Our starting design is a nanobody that sits against a helix and the N-terminal loop of its target, ribosomal-protein-alanine N-acetyltransferase from Propioniciclava. Every structure and binding outcome here is computed, and none is measured.

Here is the target: MSPRLARLADAPHIAALEESFPTGRWSLDAWTQEMTSHRAQVLVEGDGESVPLGVAAFSVAGETCDLNRVIVAPAARRGGVALRLLLGGLAWAEEQGATQMMLEVEDGNEPALALYQQIGFVTLARRANYYGPGRDALVMALPLGEQA

And here is the starting design: QVQLVESGGGLVQAGGSLRLSCAASGNISRLSLVGWYRQTPGSQRELVATILARNFNYAGNTNYVDSVKGRFTISGDNAKNTVYLQMSSLKPEDTAVYYCNLLDARGIGSGESNYWGQGTQVTVSS

Backbone model:
Amino acid sequence: MSPRLARLADAPHIAALEESFPTGRWSLDAWTQEMTSHRAQVLVEGDGESVPLGVAAFSVAGETCDLNRVIVAPAARRGGVALRLLLGGLAWAEEQGATQMMLEVEDGNEPALALYQQIGFVTLARRANYYGPGRDALVMALPLGEQA
Amino acid sequence: QVQLVESGGGLVQAGGSLRLSCAASGNISRLSLVGWYRQTPGSQRELVATILARNFNYAGNTNYVDSVKGRFTISGDNAKNTVYLQMSSLKPEDTAVYYCNLLDARGIGSGESNYWGQGTQVTVSS
């Protein structure tokens, strides 16, 4: 299965996927706004009939594309879903003229860190207590473009 | 439109080795994920290994299903637009049709992103 552009009809299924995560959930309205924004792209991996295997949201402001959220169904983990969604976002970011992609990830989230490092993201900064006391964020970036 | 052609399949005794090749008709984009999948009759295709085309020389750009780790190696050659699967210590349960897959992320928005080869048979006799 491969990623595709999300459609508005996917939004209820994406909201259902959010129920698998205890924190950081986006509302149905937030997903819908992201799908209709000209500065954003939402990619989904799924058949459109049920809860997708995964979904990711990206946005561009100026020369920077941000990975705003990526979620993968627990049963679909370790199948490469997040990697494929990220590759799609990178392709879109380059098409938009972005010169880097940036993200925040909680320090200690080893599966996510391994994935981002595999793609080539490097840590630029640490933000203390970003996710709460003792829960730091790592700010990571990947240069974009043919010569990057 | 990318065409993928697999080769290198055949009959081999258990414990033996085979090398599969997947030749692409054009350049493999750095934003591509290339993989090998396998299928037995009556089952869905299952992942075997993937390699990220961003840097074929970087060992961290591969993933393997647990059942083949340490026995199979996926690699790529940019100059030949070709991805390989080196299979060693083959077992009868490795018998399947092996398919090459290319996901070119540049085509996701247009729907022209996912390509499959025709498959090559691997048969491992005991």
């Amino acid at each position: 299965m491969s990623p595709r552009l999300a459609r508005l009809a996917d939004a209820p299924h994406i909201a259902a996927l959010e129920e698998s995560f205890p924190t950081g959930r986006w509302s149905l309205d937030a997903w819908t706004q992201e799908m209709t924004s000209h500065r954003a792209q939402v990619l989904v991996e799924g058949d459109g009939e049920s809860v997708p295997l995964g979904v990711a949201a990206f946005s561009v402001a100026g020369e920077t594309c941000d990975l705003n959220r990526v979620i993968v169904a627990p049963a679909a983990r370790r199948g490469g879903v997040a990697l494929r969604l990220l590759l799609g976002g990178l392709a879109w970011a380059e098409e938009q003229g972005a010169t880097q992609m940036m993200l925040e990830v909680e320090d200690g989230n080893e599966p996510a860190l391994a994935l981002y490092q595999q793609i080539g993201f490097v840590t630029l900064a640490r933000r203390a207590n970003y996710y709460g006391p003792g829960r730091d964020a790592l700010v990571m970036a990947l240069p974009l473009g043919e010569q990057a | 439109q990318v065409q993928l052609v697999e080769s290198g399949g055949g009959l081999v005794q258990a414990g033996g080795s085979l090398r599969l090749s997947c030749a692409a008709s054009g350049n493999i984009s750095r934003l591509s994920l290339v993989g090998w999948y396998r299928q037995t009759p009556g089952s869905q295709r299952e992942l075997v290994a993937t390699i990220l085309a961003r840097n074929f020389n970087y060992a961290g750009n591969t993933n393997y299903v647990d059942s083949v780790k340490g026995r199979f190696t996926i690699s790529g050659d940019n100059a030949k637009n070709t991805v390989y699967l080196q299979m060693s210590s083959l077992k009868p349960e490795d018998t399947a049709v092996y398919y090459c897959n290319l996901l070119d992320a540049r085509g996701i928005g247009s729907g022209e992103s996912n390509y499959w080869g025709q498959g090559t048979q691997v048969t491992v006799s005991s």

We number each chain sequentially, without an antibody scheme. The binder's Leu31 and Leu33 in CDR1, Leu52 in CDR2, and Leu103 and Ala105 in CDR3 cover the target helix from Leu83 to Ala91. Its Ile108 and Asn114 meet the N-terminal loop, and its Arg54 hydrogen-bonds to the backbone of target Ile119.

## Variant 1: I108D

We begin with binder Ile108, which rests against target Pro3 and Arg4. With I108D, the binder is predicted to bind far more weakly than the starting design. Aspartate finds no lasting contact and the pose shifts, plausibly because a short, charged group cannot replace hydrophobic packing. We keep isoleucine.

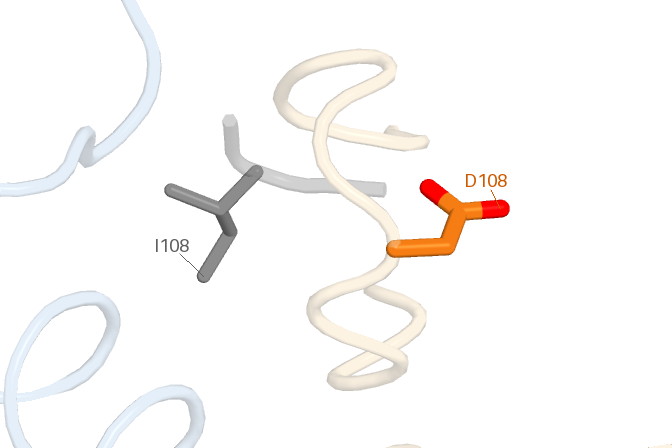
I108D, with the old binder overlaid on the new pose: old side chain gray, new orange, and no target residue (otherwise blue) near enough to draw. These views use one predicted model apiece and draw its polar contacts as dashes; the text goes by what most predictions agree on, which may be fewer bonds.

## Variant 2: R106N

Binder Arg106, in CDR3, only grazes target Ala91. R106N produces looser predicted binding, so arginine stays. Asparagine grazes the same residue, while binder Ile108 trades target Arg4 for Gly88. The direct contacts don't explain this result.

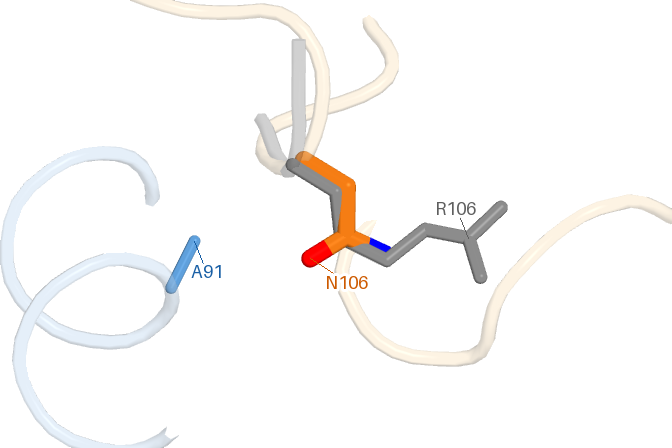
R106N beside target Ala91.

## Variant 3: A105P

Next door, binder Ala105 touches target Leu87. The A105P variant outperforms the best design so far in modelled binding, and we carry it forward. Proline keeps that contact and adds target Ala91. Its ring probably covers more of the helix and may also stiffen CDR3.

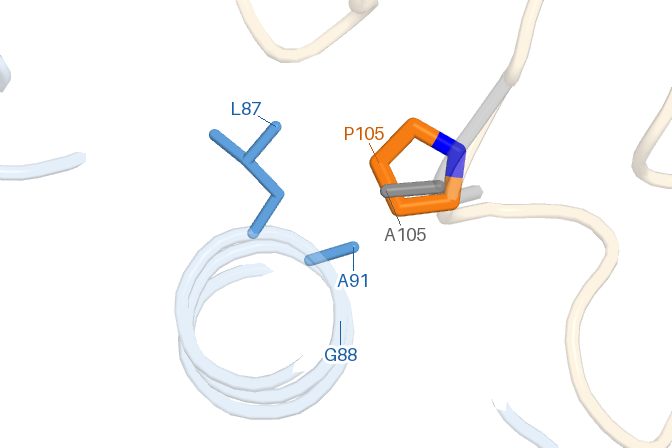
A105P with target Leu87, Gly88 and Ala91.

## Variant 4: L103W

Binder Leu103 now lies against target Pro3 and Arg84. We evaluate L103W, and the prediction is favorable, so it joins A105P. Tryptophan retains both contacts, reaches target Leu87 and hydrogen-bonds to Ser2. Elsewhere, binder Leu31 gains target Leu87, while binder Arg30 loses a salt bridge to target Glu94. The broad ring seems suited to spanning loop and helix.

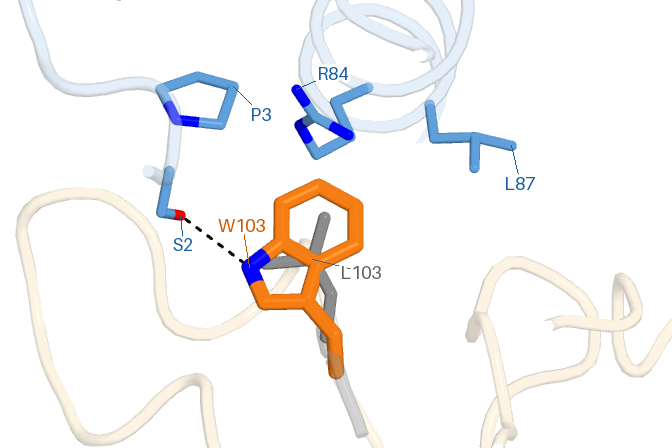
L103W among target Ser2, Pro3, Arg84 and Leu87.

## Variant 5: I108W

I108W puts tryptophan where the binder's isoleucine meets target Pro3 and Arg4. The computed verdict is a greatly impaired binder, and we set it aside. The ring contacts target Leu5, Gln41 and Trp92 instead, which apparently cannot make up for the original pair.

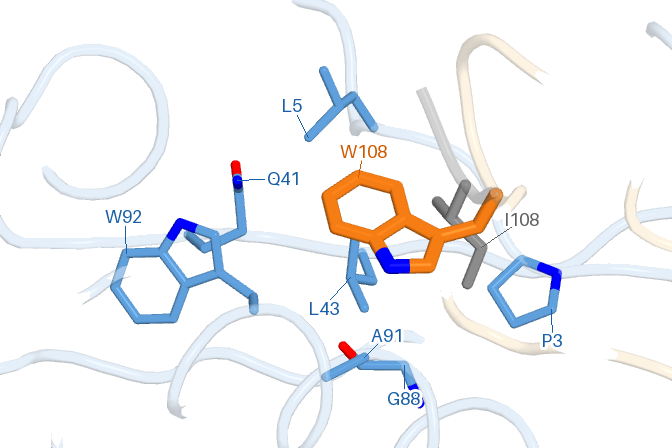
I108W with target residues including Leu5, Gln41 and Trp92.

## Variant 6: L33N

Binder Leu33 nestles against target Leu83 and Leu87. With L33N, the design is expected to bind more weakly, so leucine stays. Asparagine only skims those residues, binder Leu31 loses target Leu87, and binder Arg54 loses its hydrogen bond to target Ile119. A polar amide likely suits this greasy patch poorly.

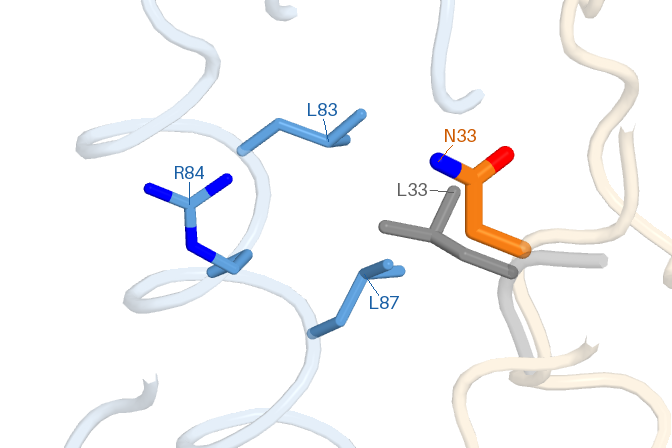
L33N facing target Leu83, Arg84 and Leu87.

## Variant 7: I108M

What about a flexible chain in place of binder Ile108, against target Pro3 and Arg4? I108M produces much looser predicted binding and is dropped. Methionine keeps target Pro3 and reaches Leu43 and Gly88, but misses Arg4, and binder Trp103 loses its hydrogen bond. Hydrophobicity alone appears insufficient here.

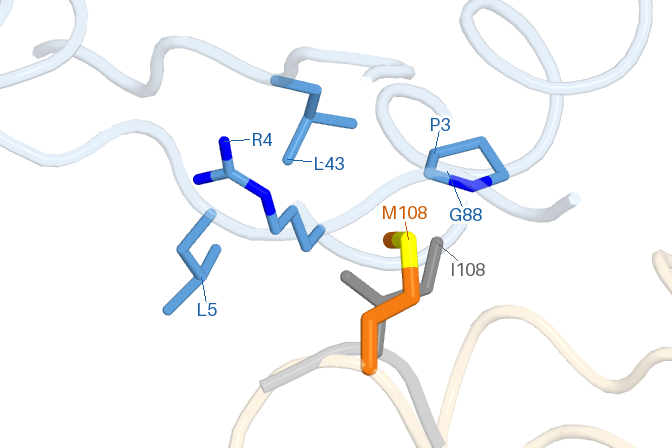
I108M with target Pro3, Arg4, Leu5, Leu43 and Gly88.

## Variant 8: I108L

Now we exchange that same isoleucine, beside target Pro3 and Arg4, for its isomer. The I108L variant underperforms the best design so far in modelled binding, and isoleucine remains. Leucine holds only Pro3, suggesting that the position of the branch matters for the fit.

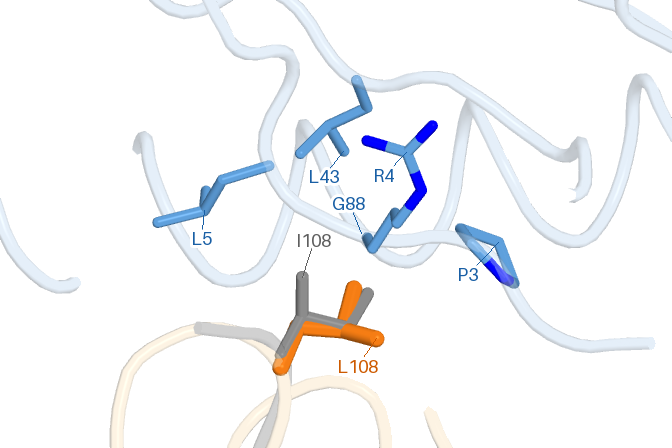
I108L with target residues including Pro3 and Arg4.

## Variant 9: R106K

We return to binder Arg106 and its glancing contact with target Ala91. For R106K, the predicted effect is neutral, and we keep arginine. Lysine makes the same faint contact. Set beside asparagine, this suggests that length or positive charge helps, though we see no charged partner.

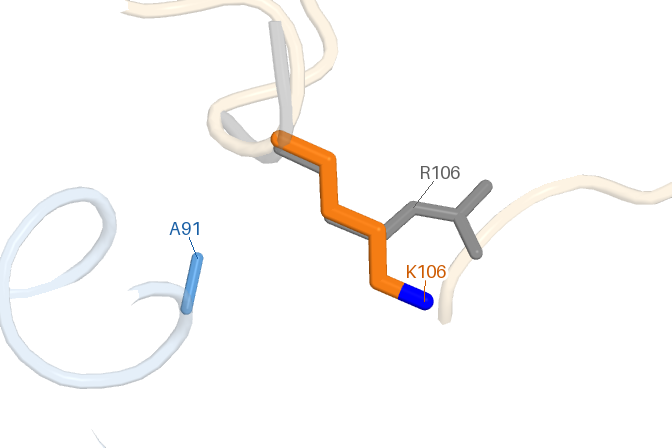
R106K beside target Ala91.

## Variant 10: L33D

L33D places a carboxylate where binder Leu33 meets target Leu83 and Leu87. The computed verdict is a severely impaired binder, which we discard. As with asparagine, both contacts fade and binder Arg54 loses its bond to target Ile119. Putting a charge against leucines probably adds to the penalty.

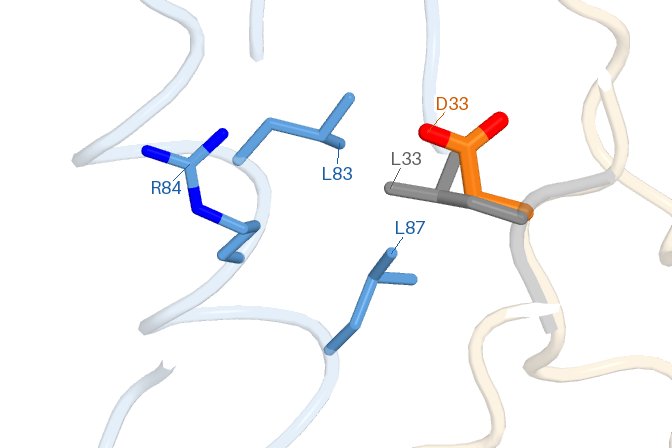
L33D facing target Leu83, Arg84 and Leu87.

## Variant 11: R30Y

Binder Arg30, in CDR1, currently just brushes target Gln147. With R30Y, the binder is predicted to bind about as strongly as the best design so far, so arginine stays. Tyrosine lies against target Glu94, Gly145 and Glu146, hydrogen-bonding to Glu94 and the Gly145 backbone. Why these added contacts bring no gain is unclear.

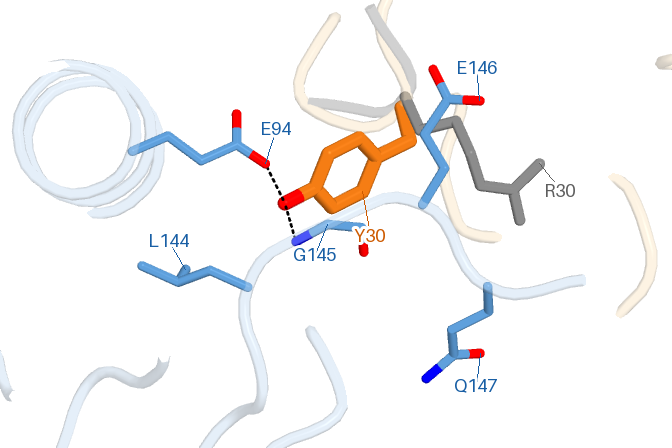
R30Y with target Glu94 and Leu144 through Gln147.

## Variant 12: L33V

L33V shortens the binder side chain that meets target Leu83 and Leu87. It produces roughly equivalent predicted binding, and we retain leucine. Valine hardly reaches either residue, just like asparagine and aspartate, so their penalty probably owes more to polarity than to lost contact.

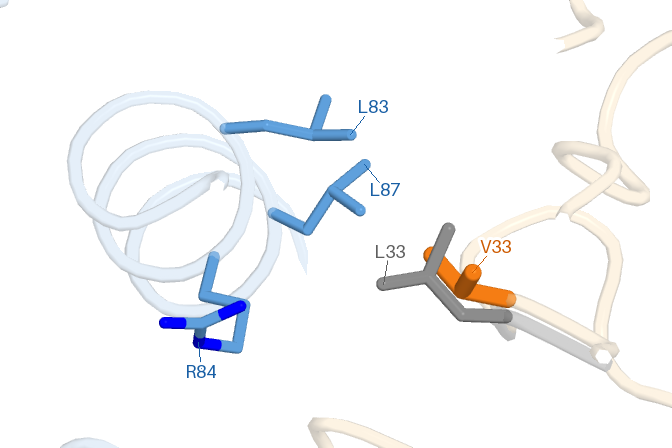
L33V facing target Leu83, Arg84 and Leu87.

## Variant 13: I108F

Here a phenyl ring replaces the side chain of binder Ile108, the partner of target Pro3 and Arg4. The I108F variant falls far below the best design so far in modelled binding and is not kept. Phenylalanine settles against target Leu5, Leu43 and Gly88, perhaps because it cannot fit where isoleucine does.

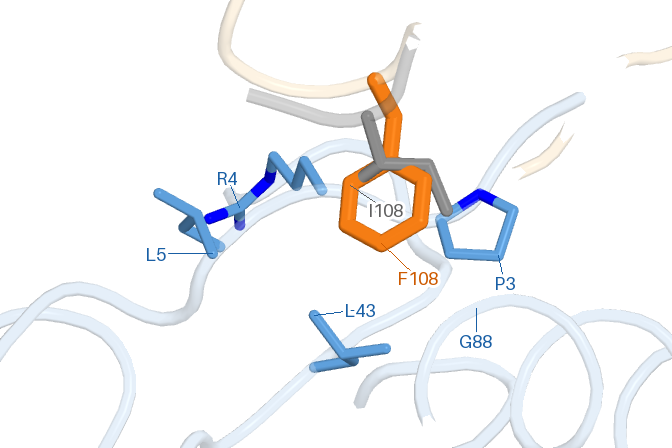
I108F with target Pro3, Arg4, Leu5, Leu43 and Gly88.

## Variant 14: S29Y

Binder Ser29, in CDR1, has no consistent partner on the target. We evaluate S29Y, and the prediction is favorable, so it joins A105P and L103W. Tyrosine takes over target Ala91 from binder Leu31 and hydrogen-bonds to target Glu94, whose salt bridge with binder Arg30 returns. The longer side chain likely helps by offering the helix both a ring and a hydroxyl.

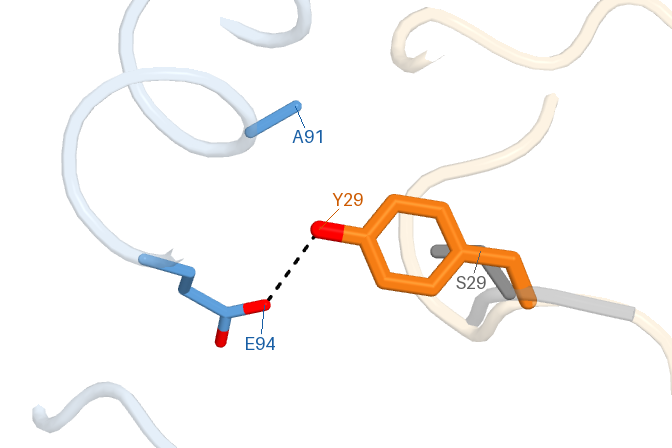
S29Y beside target Ala91 and Glu94.

## Variant 15: W103F

W103F shrinks the binder ring that touches target Ser2, Pro3, Arg84 and Leu87. The computed verdict is an essentially equivalent binder, and tryptophan stays. Phenylalanine keeps all but Ser2, which now hydrogen-bonds to binder Asn114 instead. Aromatic packing may therefore matter more than tryptophan's own hydrogen bond.

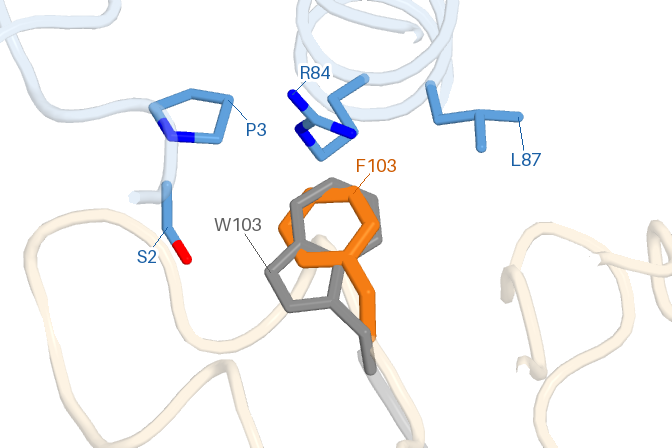
W103F among target Ser2, Pro3, Arg84 and Leu87.

## Variant 16: L33Y

Back at binder Leu33, against target Leu83 and Leu87, we try L33Y. This design is expected to bind far more weakly, so we leave it behind. Tyrosine keeps only Leu83. Since valine is tolerated, the ring is probably too bulky for this spot, or its hydroxyl too polar.

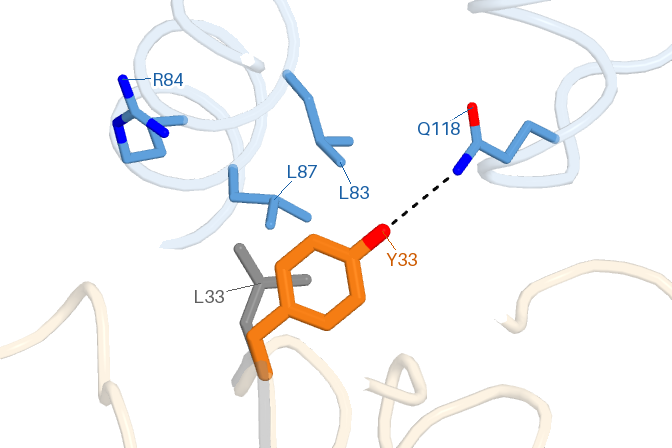
L33Y with target Leu83, Arg84, Leu87 and Gln118.

## Variant 17: L31M

Binder Leu31 leans on target Leu87 and Leu90. L31M produces about the same predicted binding as the best design so far, and leucine remains. Methionine preserves both contacts, so a similarly sized hydrophobic chain seems to serve equally well.

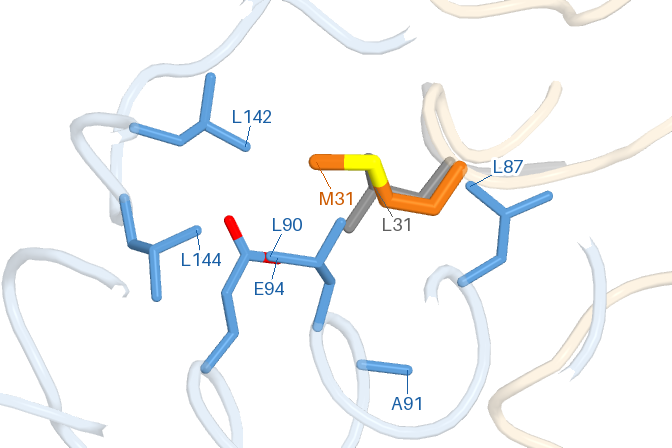
L31M with target residues including Leu87 and Leu90.

## Variant 18: I108Y

Tyrosine now replaces binder Ile108, beside target Pro3 and Arg4. The I108Y variant underperforms the best design so far in modelled binding, so we keep isoleucine. The ring moves to target Leu5 and Leu43, and leaving the original pair is again the likely cost. The contacts don't explain why it suffers less than phenylalanine.

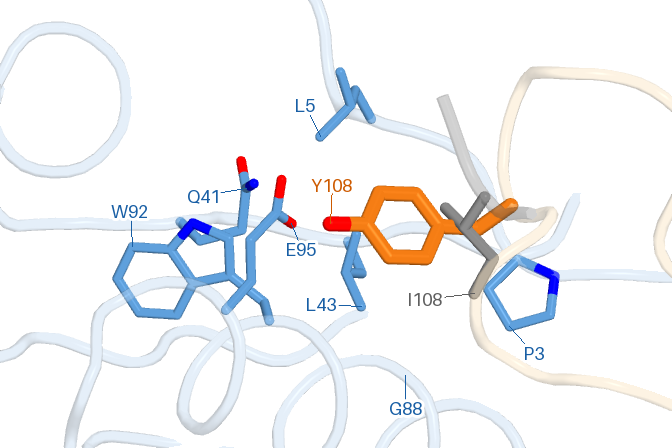
I108Y with target residues including Pro3, Leu5 and Leu43.

## What the predictions favor

The best design overall carries S29Y, L103W and A105P, and is predicted to bind far better than the start, with a confidently modelled interface.

Here is its sequence: QVQLVESGGGLVQAGGSLRLSCAASGNIYRLSLVGWYRQTPGSQRELVATILARNFNYAGNTNYVDSVKGRFTISGDNAKNTVYLQMSSLKPEDTAVYYCNLWDPRGIGSGESNYWGQGTQVTVSS

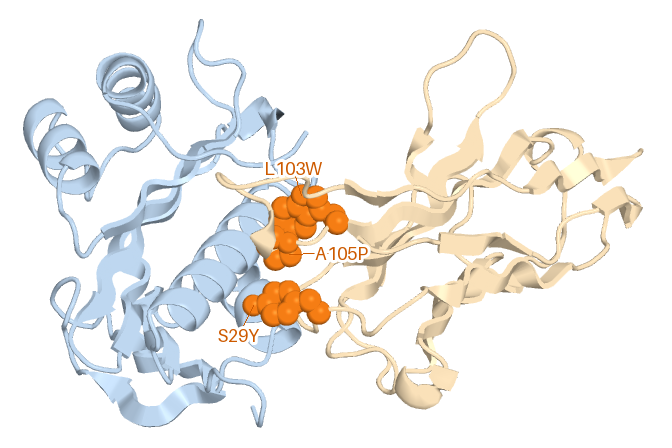
The final complex, with the target pale blue, the binder pale orange and the mutated side chains as orange spheres.

So what does this target want? The predictions favor nonpolar cover over its helix at Leu83, Leu87, Leu90 and Ala91. On the binder, that means leucine or methionine at 31, leucine or valine at 33, and proline at 105, alongside Leu52. Tryptophan or phenylalanine at 103 links that patch to the target's N-terminal loop.

Around this core, they favor binder Tyr29 reaching target Glu94, with arginine or tyrosine at 30 and arginine or lysine at 106. Binder Arg54, Asn55 and Asn61 hydrogen-bond to the target backbone at Gln118 and Ile119, though no mutation tests their importance.

Finally, the predictions argue against polar, charged or bulky residues at binder position 33, against asparagine at 106, and against replacing Ile108. Of the side chains tried there, only isoleucine holds both target Pro3 and Arg4, and contacts gained elsewhere do not appear to compensate.